# Tuning a minibinder against an adenosylcobinamide kinase

The starting design is a 92-residue minibinder that sits against its target with a long loop and two helices. The target is adenosylcobinamide kinase/adenosylcobinamide-phosphate guanylyltransferase from Alkalicoccus.

Target sequence: MHVVIGGAFAGKRAYIKELYPEAVWIEPGSNIHNTTARKIVITGIESWLRQGYGYKDFWNWLTQAGEKSNVILIIEEMGQGIVPIDKEERRLRDENGWISQRAVKEAAVVDYIWHGLAQRWKEE

Starting binder: SNEAFDYTPSKYGAPEILSHGPGGLYGLMITNIKSPKVLKSILALLKSREKNFKKQLKEVKDDPELVKLVKAEIKNTQALEKLTKKQIKKVQ

Predicted structure:
Amino acid sequence: MHVVIGGAFAGKRAYIKELYPEAVWIEPGSNIHNTTARKIVITGIESWLRQGYGYKDFWNWLTQAGEKSNVILIIEEMGQGIVPIDKEERRLRDENGWISQRAVKEAAVVDYIWHGLAQRWKEE
Amino acid sequence: SNEAFDYTPSKYGAPEILSHGPGGLYGLMITNIKSPKVLKSILALLKSREKNFKKQLKEVKDDPELVKLVKAEIKNTQALEKLTKKQIKKVQ
Repeated sequence: MHVVIGGAFAGKRAYIKELYPEAVWIEPGSNIHNTTARKIVITGIESWLRQGYGYKDFWNWLTQAGEKSNVILIIEEMGQGIVPIDKEERRLRDENGWISQRAVKEAAVVDYIWHGLAQRWKEE
Repeated sequence: SNEAFDYTPSKYGAPEILSHGPGGLYGLMITNIKSPKVLKSILALLKSREKNFKKQLKEVKDDPELVKLVKAEIKNTQALEKLTKKQIKKVQ
């Protein structure tokens, strides 16, 4: 699994499209039986969490998706130096954090994207 | 089974648990980073985040739940700064 992390508008999509032009882009909870792609890019984690899903729901789905395809995972960095006052925003930050921590632990490659530049944080 | 993600530094070691905030990713990665340039960028980011949390602590003083959470983030951020400084010395 290749994990790509950064804030909004950091350039994650352009970076991944250059590396994996053949990859199919899907969102969490998508029907994996409809894809035959060898490589999938997973995006839209924040939007999916806002629908009421959590870390356990995400990881269960991801495990099934990863059995058939090579996964590239886009993680948007949340909670940049502030604790949200709103409880739902805190839940989103917490759930995204749990996804991020496990994803980084399990990934073979981790890149951090900052101002359109990739920094390799982990490699096999 | 998945174990619960306990964010107390003492249970999982100081840096791995920073948490559901921006610091959580860095705690897992800092000991694997070999580049002094990347580590110095992380340290600058952590110092900026600590400053923002300290400012927030003054703004939320009337909410005991938020005070507790913000104080925990300050402590966690400071632990990551210490770890990052240690890693910089190790890889230089």

The binder's loop runs across target W98, Q101, V104 and W121. Helix 1 reaches from target W121 to the target's G81–I85 loop, where helix 2 also rests. Binder R49, E65 and E73 form salt bridges with target E77, R90 and R93, respectively.

All structures and binding changes here are computed predictions, not laboratory observations. Each trial mutates the parent sequence, meaning the best binder so far, and is compared with it.

## Trial 1: E16N

Is the predicted effect of E16N on affinity enhancing, neutral or detrimental?

Result: Neutral. Binder E16, in the loop, has no stable target contact, and the uncharged asparagine only grazes target R93. Binder F5 and M29 pick up contacts with target K105 and V110, respectively, without evident benefit. The parent sequence stays.

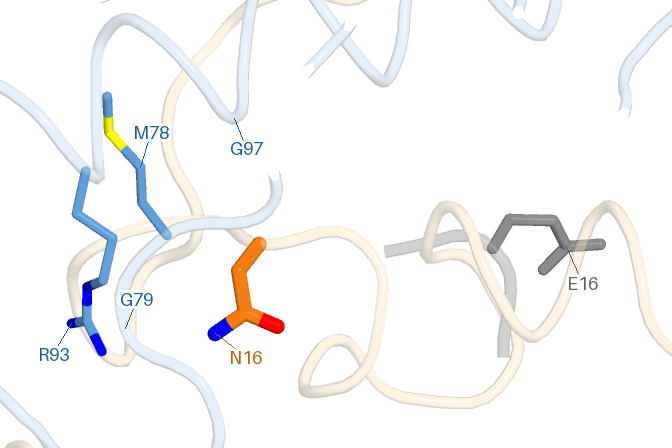
E16N, with the old side chain gray, the new one orange, and target M78, G79, R93 and G97 blue. The close-ups each come from a single predicted structure, whose polar contacts are dashed; some don't hold up in repeat predictions, and the text doesn't count them.

## Trial 2: E16I and L18S

Gain, loss or no change in predicted binding from E16I with L18S?

Result: No change. The binder shifts, with the isoleucine brushing target M78, R93 and D94, while the smaller serine loses leucine's faint contact with target Q101. Neither loop side chain appears to anchor this pose, and the pair is dropped.

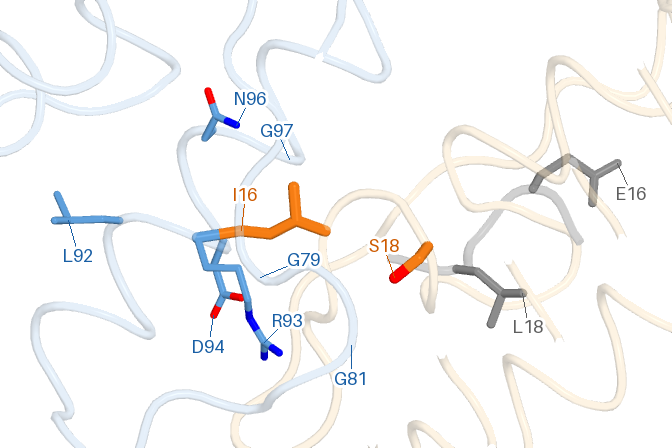
E16I and L18S, shown with target residues including G79, R93 and D94.

## Trial 3: V70W

For predicted binding, is V70W an upgrade or a downgrade?

Result: A large downgrade. Binder V70, on helix 2, rests against target V83. With tryptophan, the binder can no longer be placed reliably, probably because the indole is too big for a space that suits valine. Valine stays.

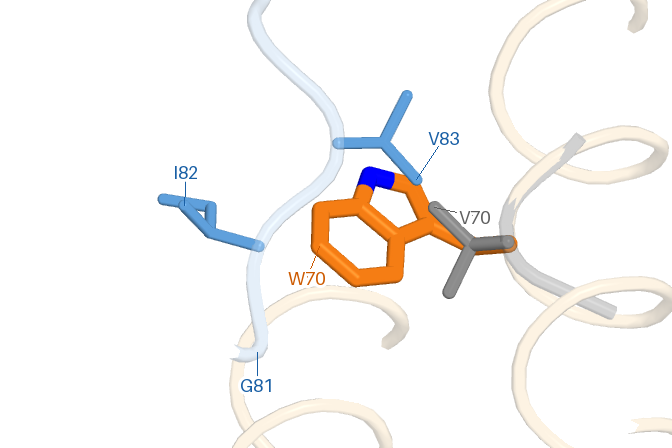
V70W beside target G81, I82 and V83.

## Trial 4: L69F

Is the L69F variant predicted to lose affinity?

Result: Yes, affinity is lost. Binder L69, on helix 2, lies against target V83 and R90, and the variant's pose is uncertain. Phenylalanine is also hydrophobic, so its size or rigid shape is the likelier problem. Leucine is retained.

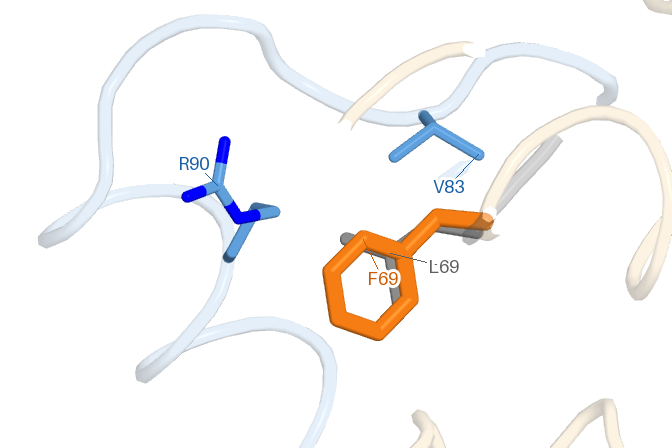
L69F with target V83 and R90.

## Trial 5: I42A and L66P

How does I42A with L66P affect modelled affinity: is it enhancing, neutral or detrimental?

Result: Detrimental. Binder I42 on helix 1 meets target W121, and binder L66 on helix 2 meets target I85. The variant has no dependable pose and is dropped. Alanine removes hydrophobic surface and proline can disrupt a helix, so either could be responsible.

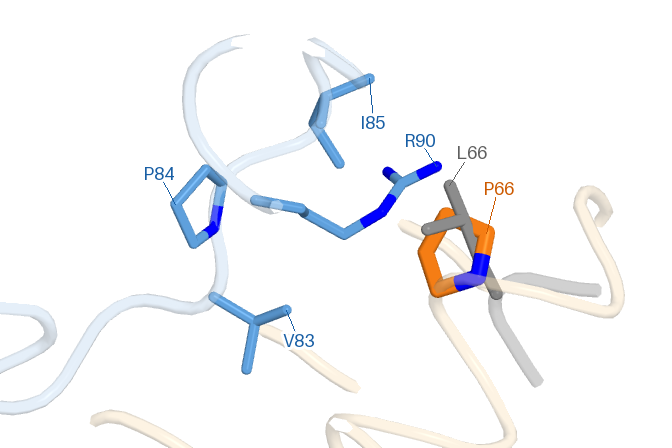
L66P near target V83, P84, I85 and R90.

## Trial 6: E16M and Q56S

Do E16M and Q56S bring a gain, a loss or no change in computed affinity?

Result: A loss. Binder Q56, on helix 1, lies along target I82 and V83 and hydrogen-bonds to the latter's backbone, whereas binder E16 has no lasting partner. Serine may be too short to replace glutamine, but the pose is unresolved and E16M could contribute. Neither is kept.

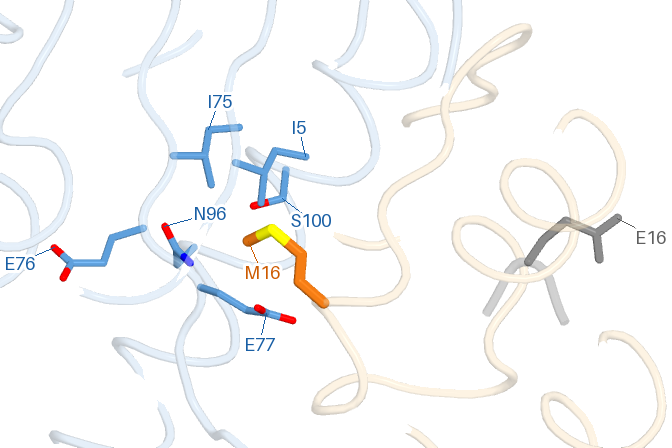
E16M with target residues including I5, E77 and S100.

## Trial 7: I42E

Is I42E a predicted upgrade or downgrade for binding?

Result: A downgrade. Binder I42 offers a nonpolar surface to target W121, and with glutamate the binder's placement becomes doubtful. A carboxylate is probably costly to shield from water against that ring. Isoleucine stays.

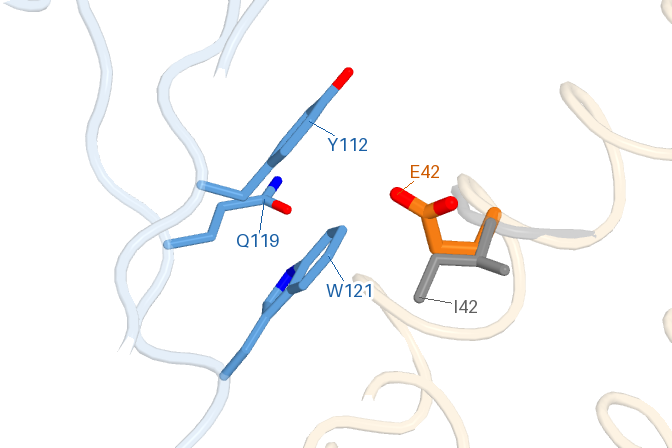
I42E beside target Y112, Q119 and W121.

## Trial 8: L66E

Does the L66E variant lose modelled affinity?

Result: Yes, it does. The leucine against target I85 becomes a charged residue, and no clear binding arrangement emerges. This spot seems to prefer a nonpolar side chain on an intact helix. The mutation is dropped.

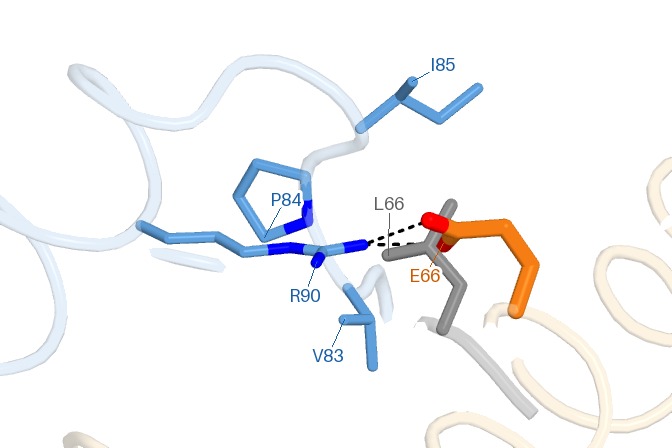
L66E with target V83, P84, I85 and R90.

## Trial 9: E73R

Is E73R enhancing, neutral or detrimental for predicted affinity?

Result: Detrimental. Binder E73, on helix 2, forms a salt bridge with target R93. Reversing the charge presumably turns attraction into repulsion, though the variant's pose is too uncertain to show it. Glutamate remains.

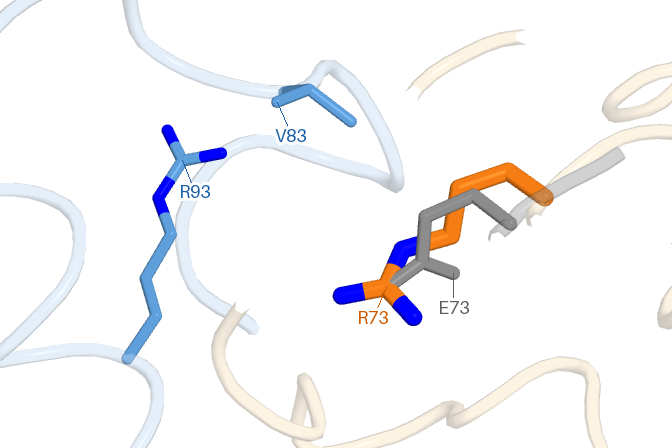
E73R near target V83 and R93.

## Trial 10: P22T and Q56V

Gain, loss or no change in expected binding from P22T with Q56V?

Result: A large loss. Binder P22, in the loop, only skims target E77 and M78. At binder position 56, valine cannot supply glutamine's side-chain hydrogen bond to target V83 and suits helices less well. That is a plausible cause, but the mutations are not separated and the pose is unreliable. Both are discarded.

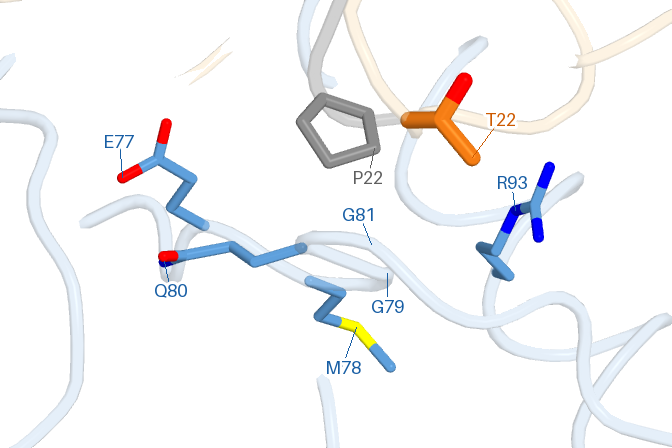
P22T with target E77 through G81 and R93.

## Trial 11: P22L

For modelled binding, is P22L an upgrade or a downgrade?

Result: Neither; a sideways move. Leucine makes fuller contact with target E77 than proline does, but a hydrocarbon may gain little against a charged residue. The parent sequence keeps proline.

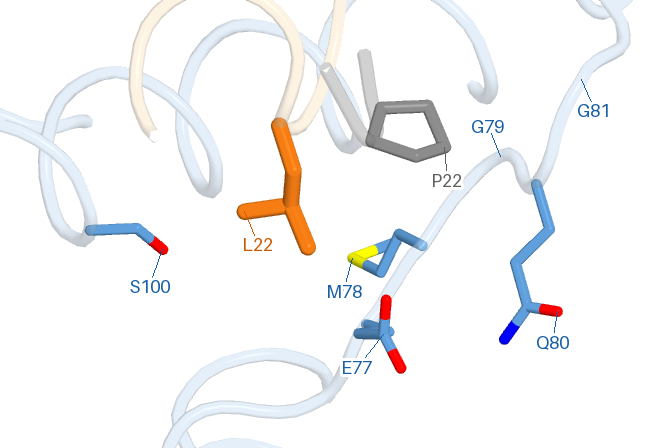
P22L with target E77 through G81 and S100.

## Trial 12: L28H and V70F

Is affinity expected to fall with L28H and V70F?

Result: Yes, sharply. Binder L28, in the loop, contacts target Q101 and K105, while binder V70 contacts target V83. The variant has no trustworthy pose and is dropped. Crowding by phenylalanine would echo V70W, though the more polar histidine may also hurt.

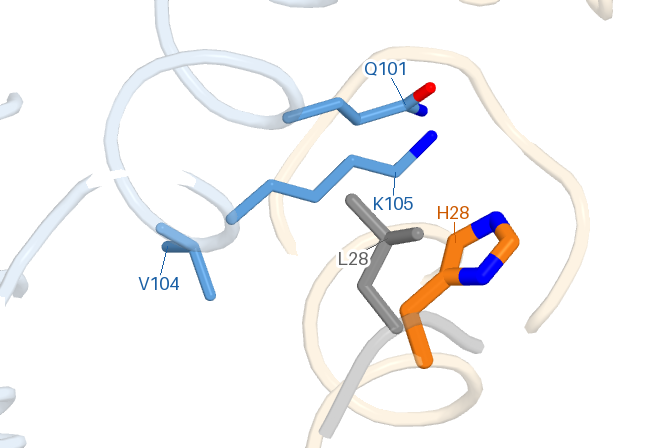
L28H beside target Q101, V104 and K105.

## Trial 13: S48F and F53Y

Is the computed effect of S48F with F53Y on affinity enhancing, neutral or detrimental?

Result: Enhancing. Both sit on helix 1, where position 48 has no stable target contact before or after. Binder Y53 keeps the ring against target G81 and I82, loses contact with target V83, and adds a hydrogen bond to target R93. The new hydroxyl is a likely contributor, although S48F cannot be excluded. Both enter the parent sequence.

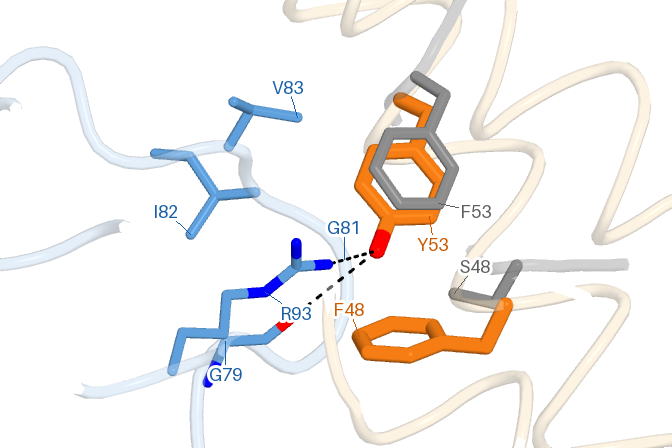
F53Y and S48F, shown with target G79, G81, I82, V83 and R93.

## Trial 14: E16N

On the new parent sequence, does E16N give a predicted gain, loss or no change?

Result: A loss. Neither glutamate nor asparagine holds a target contact here, so the contacts do not explain it. The mutation is dropped, and its neutral showing in trial 1 suggests that the surrounding sequence matters.

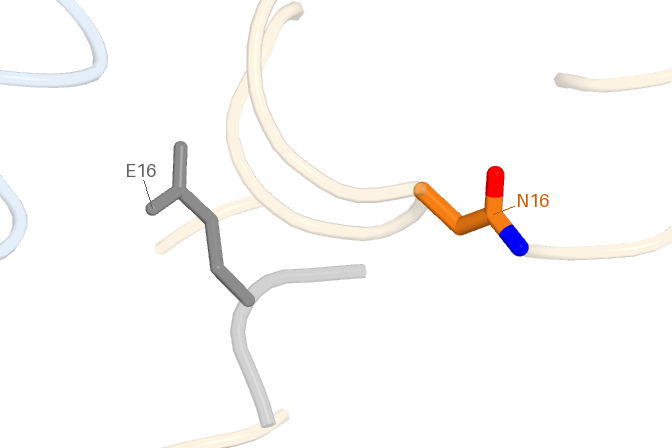
E16N, with no target residue close enough to be drawn.

## Trial 15: L66V

Does L66V upgrade or downgrade computed binding?

Result: Neither. Leucine's packing against target I85 gives way to glancing contacts with target V83, I85 and R90. A smaller nonpolar residue thus seems tolerable where glutamate is not. The parent sequence stays.

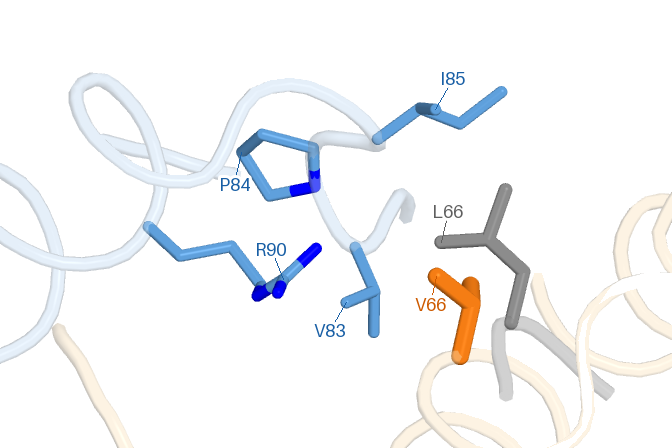
L66V near target V83, P84, I85 and R90.

## Trial 16: I33V and Y53Q

Does the variant with I33V and Y53Q lose predicted affinity?

Result: Yes, affinity falls. Binder loop position 33 still meets target W121. Binder Q53 contacts target G81 and hydrogen-bonds to its backbone, but gives up target I82 and R93. The pose shifts, and binder N52 leaves target G81. Losing the tyrosine is the likelier cause, though it is not tested alone. Neither mutation is kept.

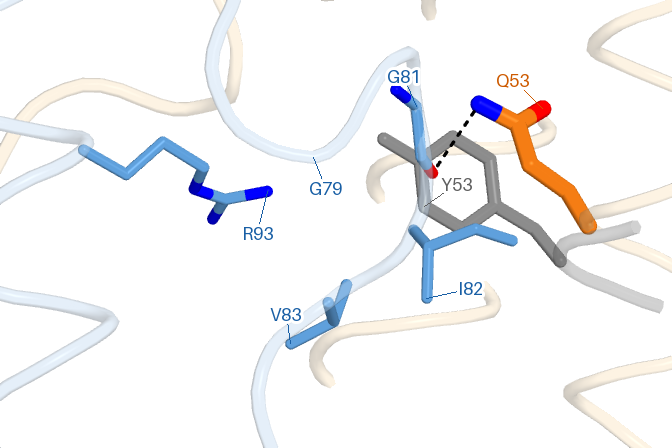
Y53Q with target G79, G81, I82, V83 and R93.

## Trial 17: L25K

How is L25K classed for predicted affinity: enhancing, neutral or detrimental?

Result: Enhancing. Binder L25, in the loop, sits against target I5, V104 and W121, whereas lysine merely brushes target K105. The pose changes: binder I17 now meets target I5 and S100, and the backbone of binder E16 hydrogen-bonds to target Q101. Binder Y26 lets go of target E77 and W121, and binder M29 of target V104.

Lysine's preference for water may favor a loop arrangement in which isoleucine covers the hydrophobic patch instead. L25K joins the parent sequence.

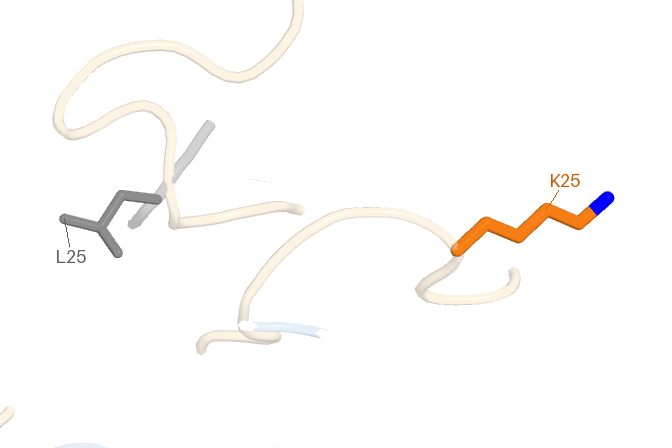
L25K, with no target residue near enough to appear.

## Trial 18: L18V

Gain, loss or no change in modelled binding from L18V?

Result: No change. Binder L18 now rests on target W121, which the shorter valine hardly reaches. Binder Y53 gains a hydrogen bond to the backbone of target G79, perhaps compensating. Leucine stays.

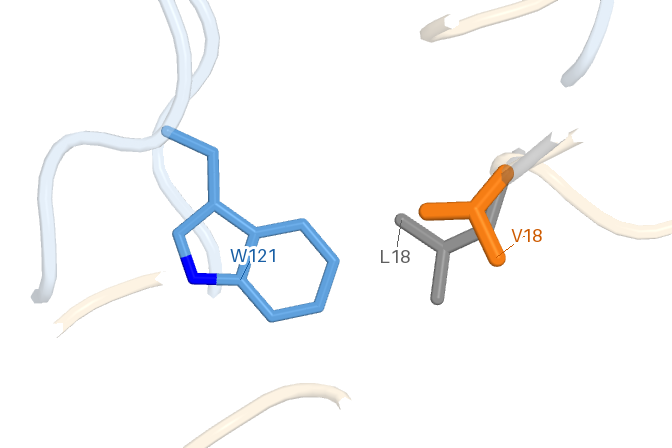
L18V beside target W121.

## Trial 19: Y7E

For predicted binding, is Y7E an upgrade or a downgrade?

Result: An upgrade. Binder Y7, in the loop, leans on target W98, whereas glutamate forms a salt bridge with target K56. The charge pair apparently suits this position better than the aromatic contact. Y7E is carried forward.

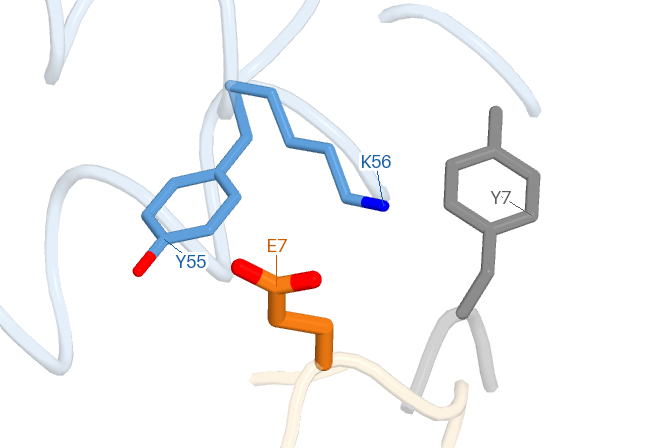
Y7E with target Y55 and K56.

## The best design

The best design carries Y7E, L25K, S48F and F53Y. It is predicted to bind far better than the starting design, and its interface is modelled with confidence.

Final binder: SNEAFDETPSKYGAPEILSHGPGGKYGLMITNIKSPKVLKSILALLKFREKNYKKQLKEVKDDPELVKLVKAEIKNTQALEKLTKKQIKKVQ

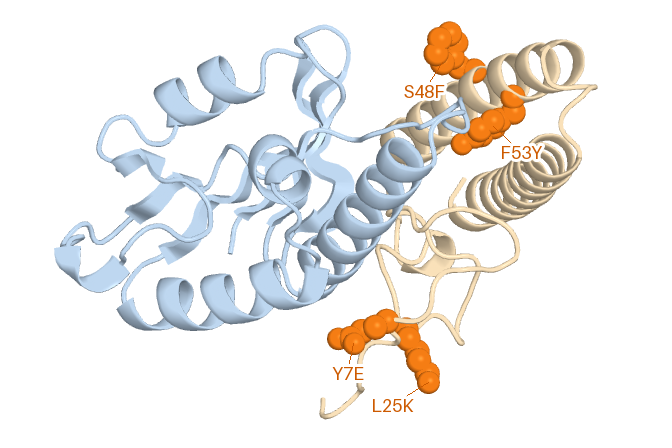
The final complex, with the target pale blue, the binder pale orange and the side chains that differ from the start as orange spheres.

## What does this target want from a binder?

Around the target's G81–I85 loop, the predictions favor aliphatic side chains at binder positions 69 and 70, and leucine or valine at 66. They also appear to favor binder Y53 and Q56, which combine packing with hydrogen bonds, though that evidence comes from paired mutations.

Near target W121, the predictions favor nonpolar cover. Binder I42 supplies it, joined in the final model by binder I17, L18, L28, V38 and L45. Lysine is preferred to leucine at binder position 25, possibly because it lets the loop rearrange.

Matching charges complete the modelled interface: binder E7 with target K56, binder E73 with target R93, and the untested binder R49 with target E77.

In the binder, the predictions argue against aromatic bulk at 69 or 70, glutamate at 42 or 66, and arginine at 73. Less directly, they also disfavor shortening Q56, removing the ring at 53, and putting proline at 66.